Interviewer: An arginine stands out from a helix of the target, beside a patch of isoleucines. The target is an anti-sigma factor antagonist from Streptomycetaceae, with this sequence: MSRLTITARDSATGPVLGIVGDLDHATAPELRRVVDSLPGIRGRLLVLELAGLEFCDSSGITALLAARNLATEMSGDIALAAVPANTARILRIIGLDRVFTLHPDLPTATAPTPQGADHRNRVTRD

The starting design is a 66-residue minibinder: SKIRQYVFEKPKDAKYILKKAKEYLKKKGLVALEGPNRLEFIDEGVYFILILKDGKLTLLQIPYEN

Structure prediction before any mutation:
């Protein structure tokens, strides 16, 4: 019966929300409540995975902005993964593509930072 | 076939959004009909109308019909 399904899990980069169904005026408050109560958001990357997003209107886009505002208020950041083509187009037309980091898929959005130093068994004769 | 409407009540900077839409059009090489608070264009077979009135932004997305 739910027109919106939100799943939450943690990752190495921070919390990940999978969002499936319709994000509109009727369902946007549910996303707001989930983000407002989300543990582990402070200082980390909040990733919204949108591959299952079937409908998104202006209320939906506003809810994404509210999630971004909370993440930045908590000294974190936000990224969107797998944004459906029409939603991404609307974001670009209205200039919100610079507000959100857009990744083509979830693995890219949650990829760990390259290992800086691994072991150096470098036998130097240098 | 379906007209879609995006309405943003009291956007933070409506003039900025119009400026960004014009930048988008320029980047894609698209020509638009411009009014003081209105922008109309076709993008990949879809007709768009952007209207700024009373601090409210409305974006209409109209499928191109034969």

How do they meet?

Designer: That arginine is the target's Arg89, and the binder's strands lie against it and reach across to Ser58. The binder's first helix covers the target's Ile93, Ile94 and Gly95. Every structure and change in binding discussed here is a computational prediction, not an observation. Each variant is compared with the parent, meaning the best design so far.

Interviewer: What happens with D43A+E44Q?

Designer: The binder's Asp43 makes a salt bridge and a backbone hydrogen bond to the target's Arg89, which Glu44 only grazes. The variant is disfavored by the calculation. It has no reliable placement on the target, but losing negative charge beside the arginine is a plausible cause.

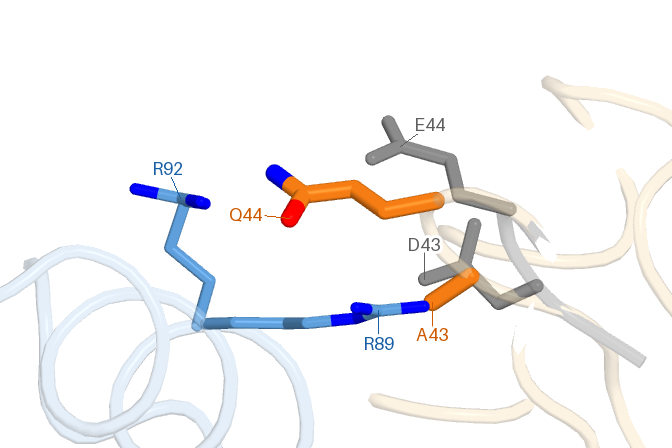
D43A+E44Q laid onto the parent's pose, with old side chains gray, new ones orange, and the target's Arg89 and Arg92 blue. These views use one predicted model apiece and draw its polar contacts as dashes; the description keeps to bonds found in a majority of the models.

Interviewer: And Y6H+V7N, in the first strand?

Designer: The binder's Tyr6 rests against the target's Asp57, Ser58, Ile61 and Ile90 and hydrogen-bonds to Asn86, while Val7 bonds to Ser58 through its backbone. The calculation disfavors this pair and leaves its pose uncertain. Histidine, smaller and more polar, may cover the isoleucines poorly.

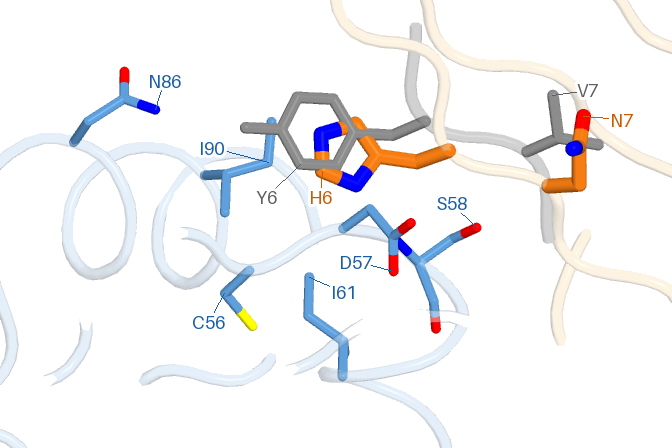
Y6H+V7N with the target's Asp57, Ser58, Ile61, Asn86 and Ile90.

Interviewer: What about V7A+A21Q?

Designer: Val7 has that backbone bond, and the binder's Ala21 lightly brushes the target's Ile93. This is disfavored, with no dependable structure to inspect. Alanine may support the strand less well than valine, or glutamine may crowd Ile93.

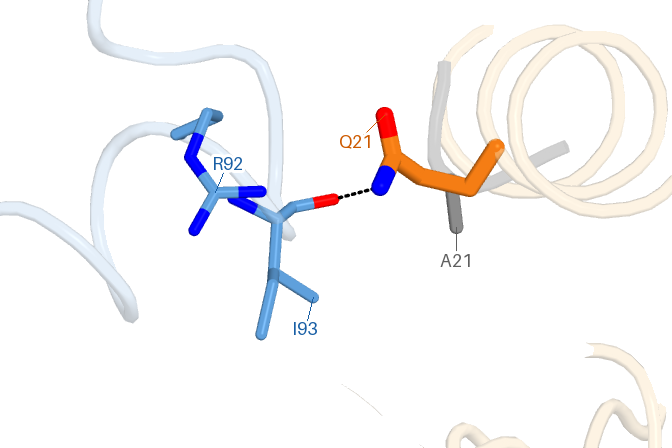
A21Q beside the target's Arg92 and Ile93.

Interviewer: How does D43E+F48I fare?

Designer: Asp43 pairs with the target's Arg89, and the binder's Phe48 lies against Arg89 and Ile93. The calculation favors the parent, and the new contacts are unresolved. The charge is preserved, so the acid's length or the lost aromatic face could matter.

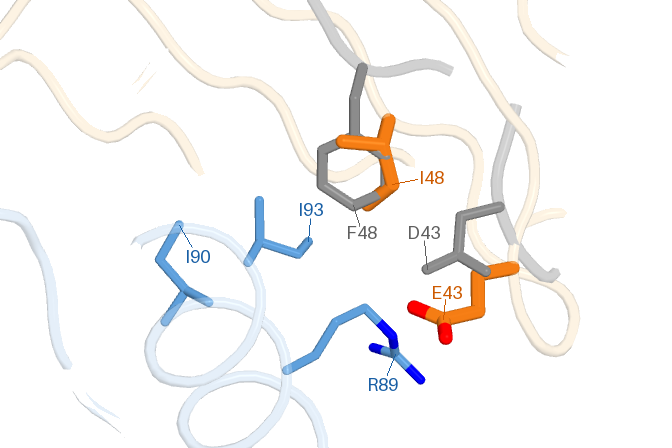
D43E+F48I near the target's Arg89, Ile90 and Ile93.

Interviewer: And D43Y+Q61R?

Designer: Alongside Asp43, this changes the binder's Gln61, which hydrogen-bonds to the target's Asn86. It is disfavored, and no clear binding arrangement emerges. Removing an acid while adding a positive charge probably suits the surroundings of Arg89 poorly.

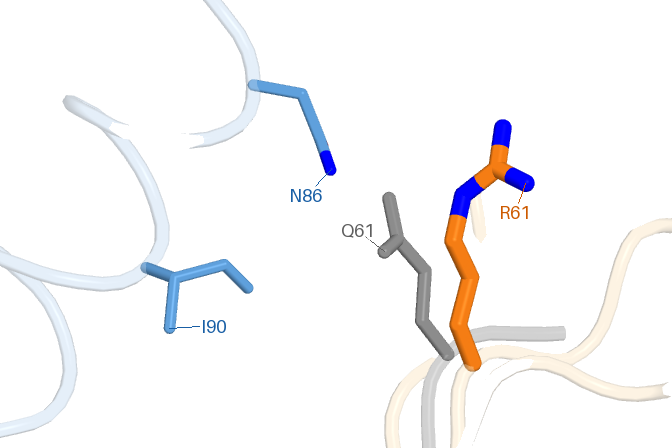
Q61R laid onto the parent's pose, by the target's Asn86 and Ile90.

Interviewer: What does Y6K+I17M do?

Designer: Tyr6 spreads across the target's Ile61 and Ile90, and the binder's Ile17 touches Ile94. The pair is disfavored by the calculation. Without a trustworthy pose I can only suspect that lysine replaces the ring badly, and the methionine's share is unknown.

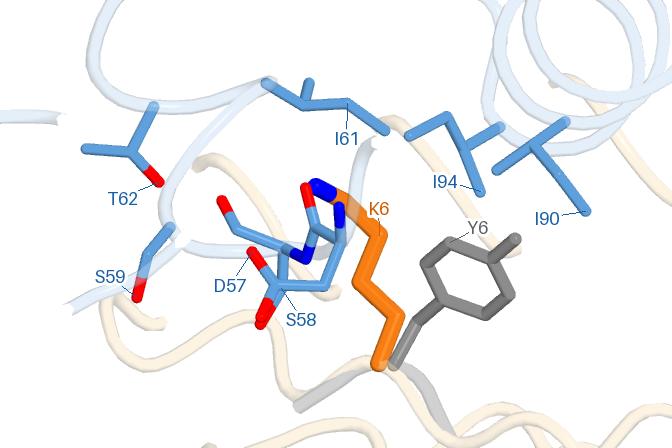
Y6K laid onto the parent's pose, among the target's Asp57, Ser58, Ile61 and Ile90.

Interviewer: What about E44T+V46Q?

Designer: The binder's Val46 leans on the target's Arg89, and Glu44 just reaches it. The calculation disfavors the variant and cannot place it firmly. It gives up a nearby charge and a strand-friendly valine, and either loss might be responsible.

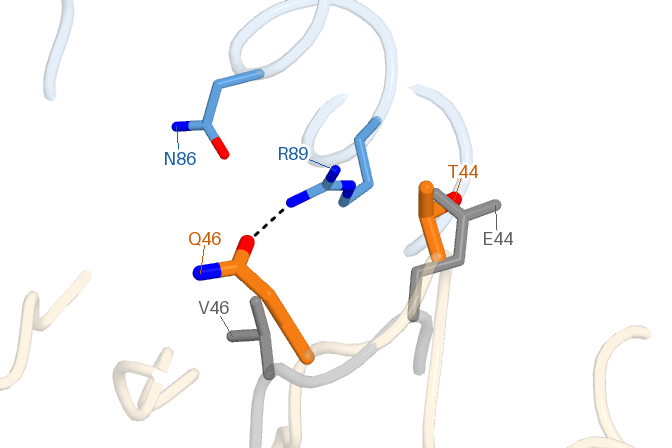
E44T+V46Q with the target's Asn86 and Arg89.

Interviewer: And Q5E+Y16K?

Designer: Neither Gln5 nor Tyr16 of the binder keeps consistent contact with the target in the parent. The variant is disfavored. Its pose is uncertain, and the contacts don't explain the result.

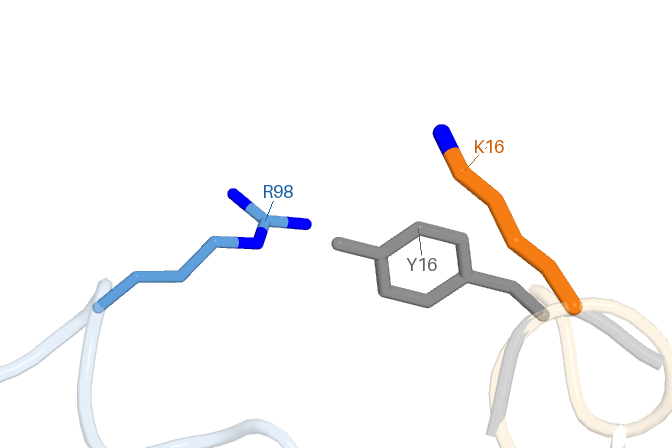
Y16K laid onto the parent's pose, near the target's Arg98.

Interviewer: How about Y16E+F48E?

Designer: Tyr16 has no regular partner, whereas Phe48 covers the target's Arg89 and Ile93. The parent is favored over this variant, which finds no settled position. An acid might seem to suit the arginine, but it would probably be a poor neighbor for the isoleucine.

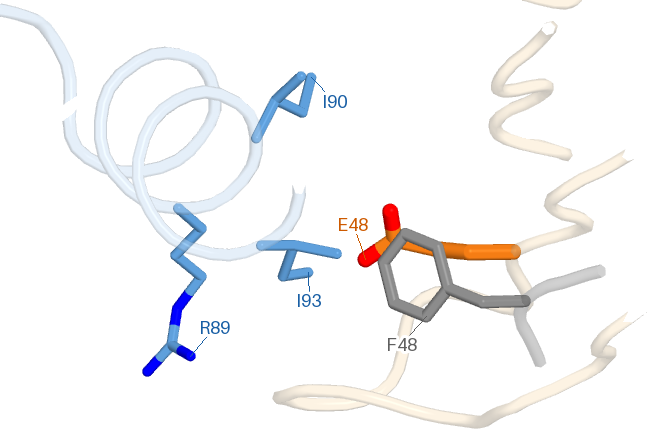
F48E beside the target's Arg89, Ile90 and Ile93.

Interviewer: What comes of F8N+I17L?

Designer: The binder's Phe8 contacts the target's Ser58 and shares Ile94 with Ile17. The calculation disfavors the change. The new geometry is unclear, though a small polar asparagine would likely leave Ile94 less covered.

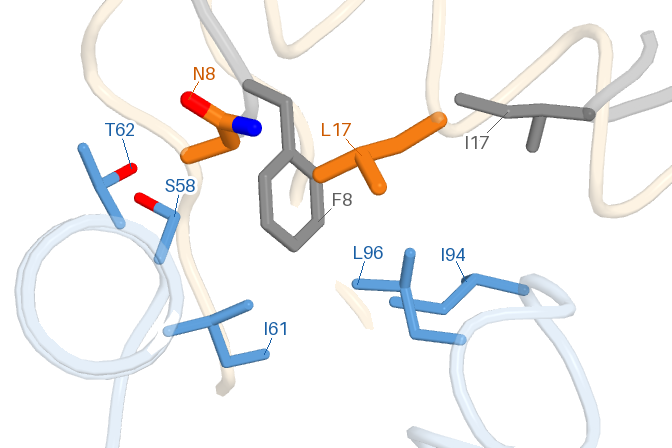
F8N+I17L with the target's Ser58, Ile61, Ile94 and Leu96.

Interviewer: And F8N+F48D?

Designer: Both binder rings meet target isoleucines, Phe8 at Ile94 and Phe48 at Ile93. This combination is disfavored and yields no reliable complex. Presumably it strips too much nonpolar surface from the interface.

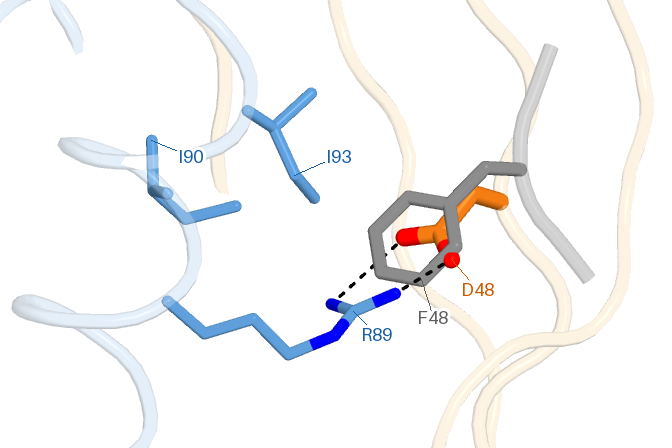
F48D near the target's Arg89, Ile90 and Ile93.

Interviewer: What about F8L+E44Q?

Designer: Phe8 sits against the target's Ser58 and Ile94, with Glu44 at the fringe of Arg89. It is disfavored by the calculation, with its contacts undetermined. Leucine may not fill the ring's space, but every variant that removes Glu44 also loses, so the cause is ambiguous.

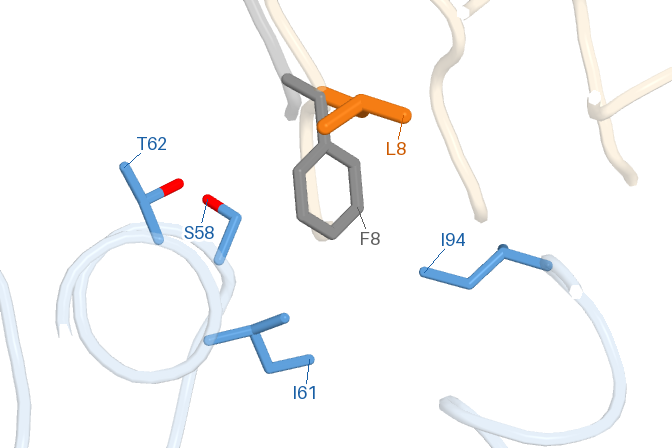
F8L laid onto the parent's pose, by the target's Ser58, Ile61, Thr62 and Ile94.

Interviewer: How does Y16K+I17M compare?

Designer: Of these binder helix residues, only Ile17 steadily touches the target, at Ile94. The calculation disfavors the pair, so the starting design remains the parent. There is no firm pose to explain why, although a lysine near the target's Arg98 could be repelled.

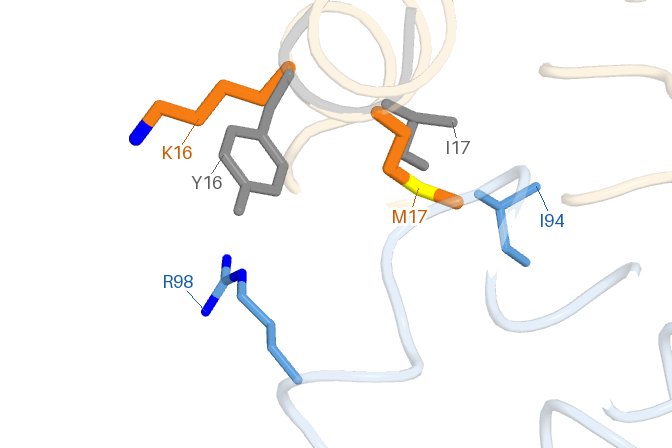
Y16K+I17M laid onto the parent's pose, with the target's Ile94 and Arg98.

Interviewer: And K20S+V46D?

Designer: The binder's Lys20 lies on the target's Gly95, close to the similarly charged Arg98, and Val46 leans on Arg89. This variant is strongly favored by the calculation and becomes the parent.

Ser20 hydrogen-bonds to the target's backbone at Ile93 and Gly95 and nestles against Ile94, while Asp46 forms a salt bridge with Arg89. Elsewhere, the binder's Tyr16 now rests on Gly95 and bonds to its backbone, and its Glu23 pairs with Arg98, though Tyr6 loses its bond to Asn86. Better charge matching at both arginines is the likely reason, but neither substitution can be credited alone.

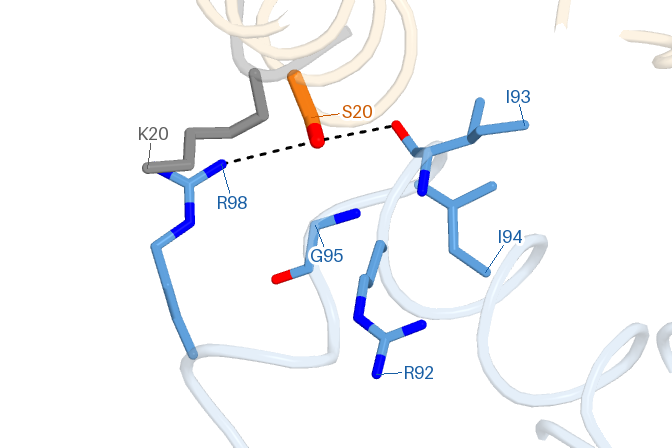
K20S with the target's Ile93, Ile94, Gly95 and Arg98.

Interviewer: What does V7I+I17M do on that parent?

Designer: Val7 bonds through its backbone to the target's Ser58, and Ile17 touches Ile94. The calculation favors the variant, so both substitutions carry forward.

Ile7 and Met17 keep those contacts, and the binder's Phe8 now also reaches the target's Ile61, while Ser20 loses its bonds to the target's backbone. Slightly fuller nonpolar packing may outweigh that loss. I17M also appears in two disfavored variants, so its companions or the parent's background probably matter.

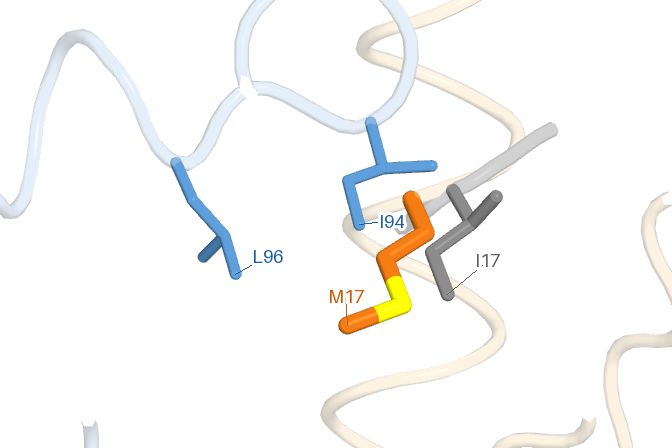
I17M beside the target's Ile94 and Leu96.

Interviewer: What about M17A+Y47R?

Designer: Met17 lies against the target's Ile94, and the binder's Tyr47 has no lasting target contact. This is strongly disfavored, and the parent stays.

Ala17 still touches Ile94, and Tyr6 gains a hydrogen bond to the backbone of the target's Cys56. But Phe8 comes away from Ser58 and Ile61, and the binder's Leu59 from Ile90. Shrinking the methionine may loosen the nonpolar cluster, or arginine may disturb the binder's own sheet.

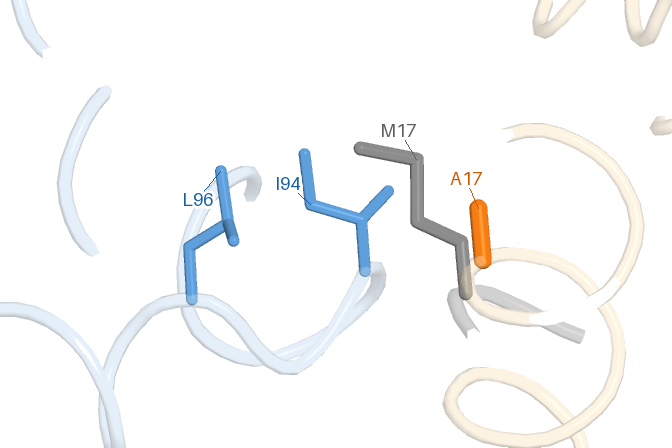
M17A beside the target's Ile94 and Leu96.

Interviewer: And I7T+S20E?

Designer: Ile7 holds the backbone bond to the target's Ser58. In this parent, Ser20 touches Ile94 and hydrogen-bonds to Arg98. The calculation strongly disfavors the pair, so neither is kept, and no credible pose results. Glutamate could attract Arg98, but it may be too long for this spot, as lysine may be. The threonine could also contribute.

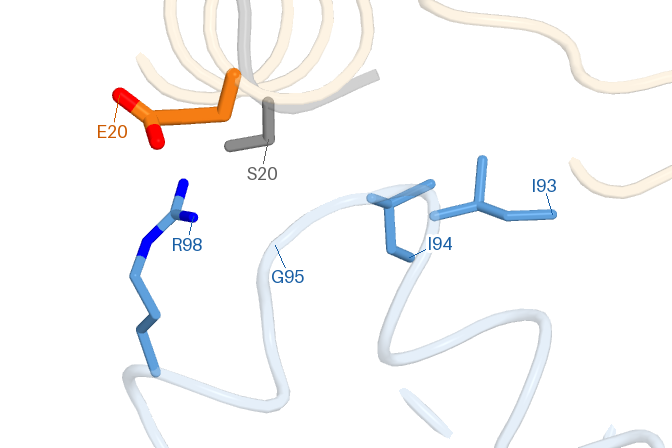
S20E laid onto the parent's pose, with the target's Ile93, Ile94, Gly95 and Arg98.

Interviewer: How does D13L+V31E fare?

Designer: The binder's Asp13 is in the first helix and Val31 in a loop, neither in steady contact with the target. The variant is favored by the calculation and becomes the parent.

Leu13 just skims the target's Leu65, and Glu31 finds no regular partner there. Met17 extends to Leu96, and the binder's Phe41 regains a contact with Ile93 present in the starting design, while Leu59 leaves Ile90. A small shift in packing might be responsible, but the substituted residues' own contacts explain little.

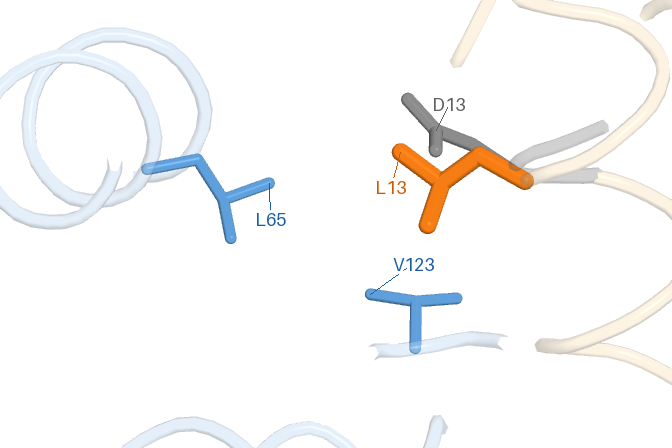
D13L with the target's Leu65 and Val123.

Interviewer: Which design ranks best overall?

Designer: That one, carrying V7I+D13L+I17M+K20S+V31E+V46D. The calculation strongly favors it over the start, and its interface is predicted with confidence. Its sequence is: SKIRQYIFEKPKLAKYMLKSAKEYLKKKGLEALEGPNRLEFIDEGDYFILILKDGKLTLLQIPYEN

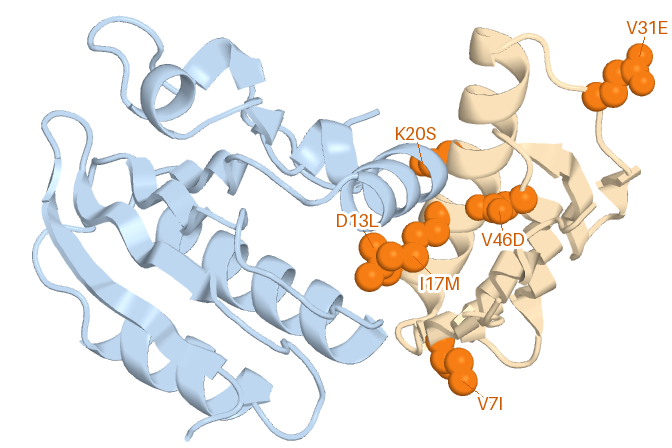
The whole final complex, with the target pale blue, the binder pale orange and the side chains that differ from the start as orange spheres.

Interviewer: So what does this target want from a binder?

Designer: The predictions favor acids around the target's Arg89, supplied by the binder's Asp43, Glu44 and Asp46, with Glu23 meeting Arg98. They also favor nonpolar cover for the target's isoleucines. The binder's aromatic Tyr6 and Phe8 together span Ile61, Ile90 and Ile94, its Tyr24, Phe41 and Phe48 surround Ile93, and its long Met17 reaches Ile94 and Leu96.

Small residues appear to suit binder positions 20 and 21, where the helix comes close to the target's backbone. Hydrogen bonds complete the interface, from the binder's Ile7 backbone to Ser58, Tyr16 to Gly95 and Gln61 to Asn86.

The predictions argue against trading the interface rings for polar or charged groups, removing acids near Arg89, or placing lysine at binder position 16 or 20, although the best design tolerates Lys27 near Arg98. Because every variant changes two residues, each of these preferences remains an inference.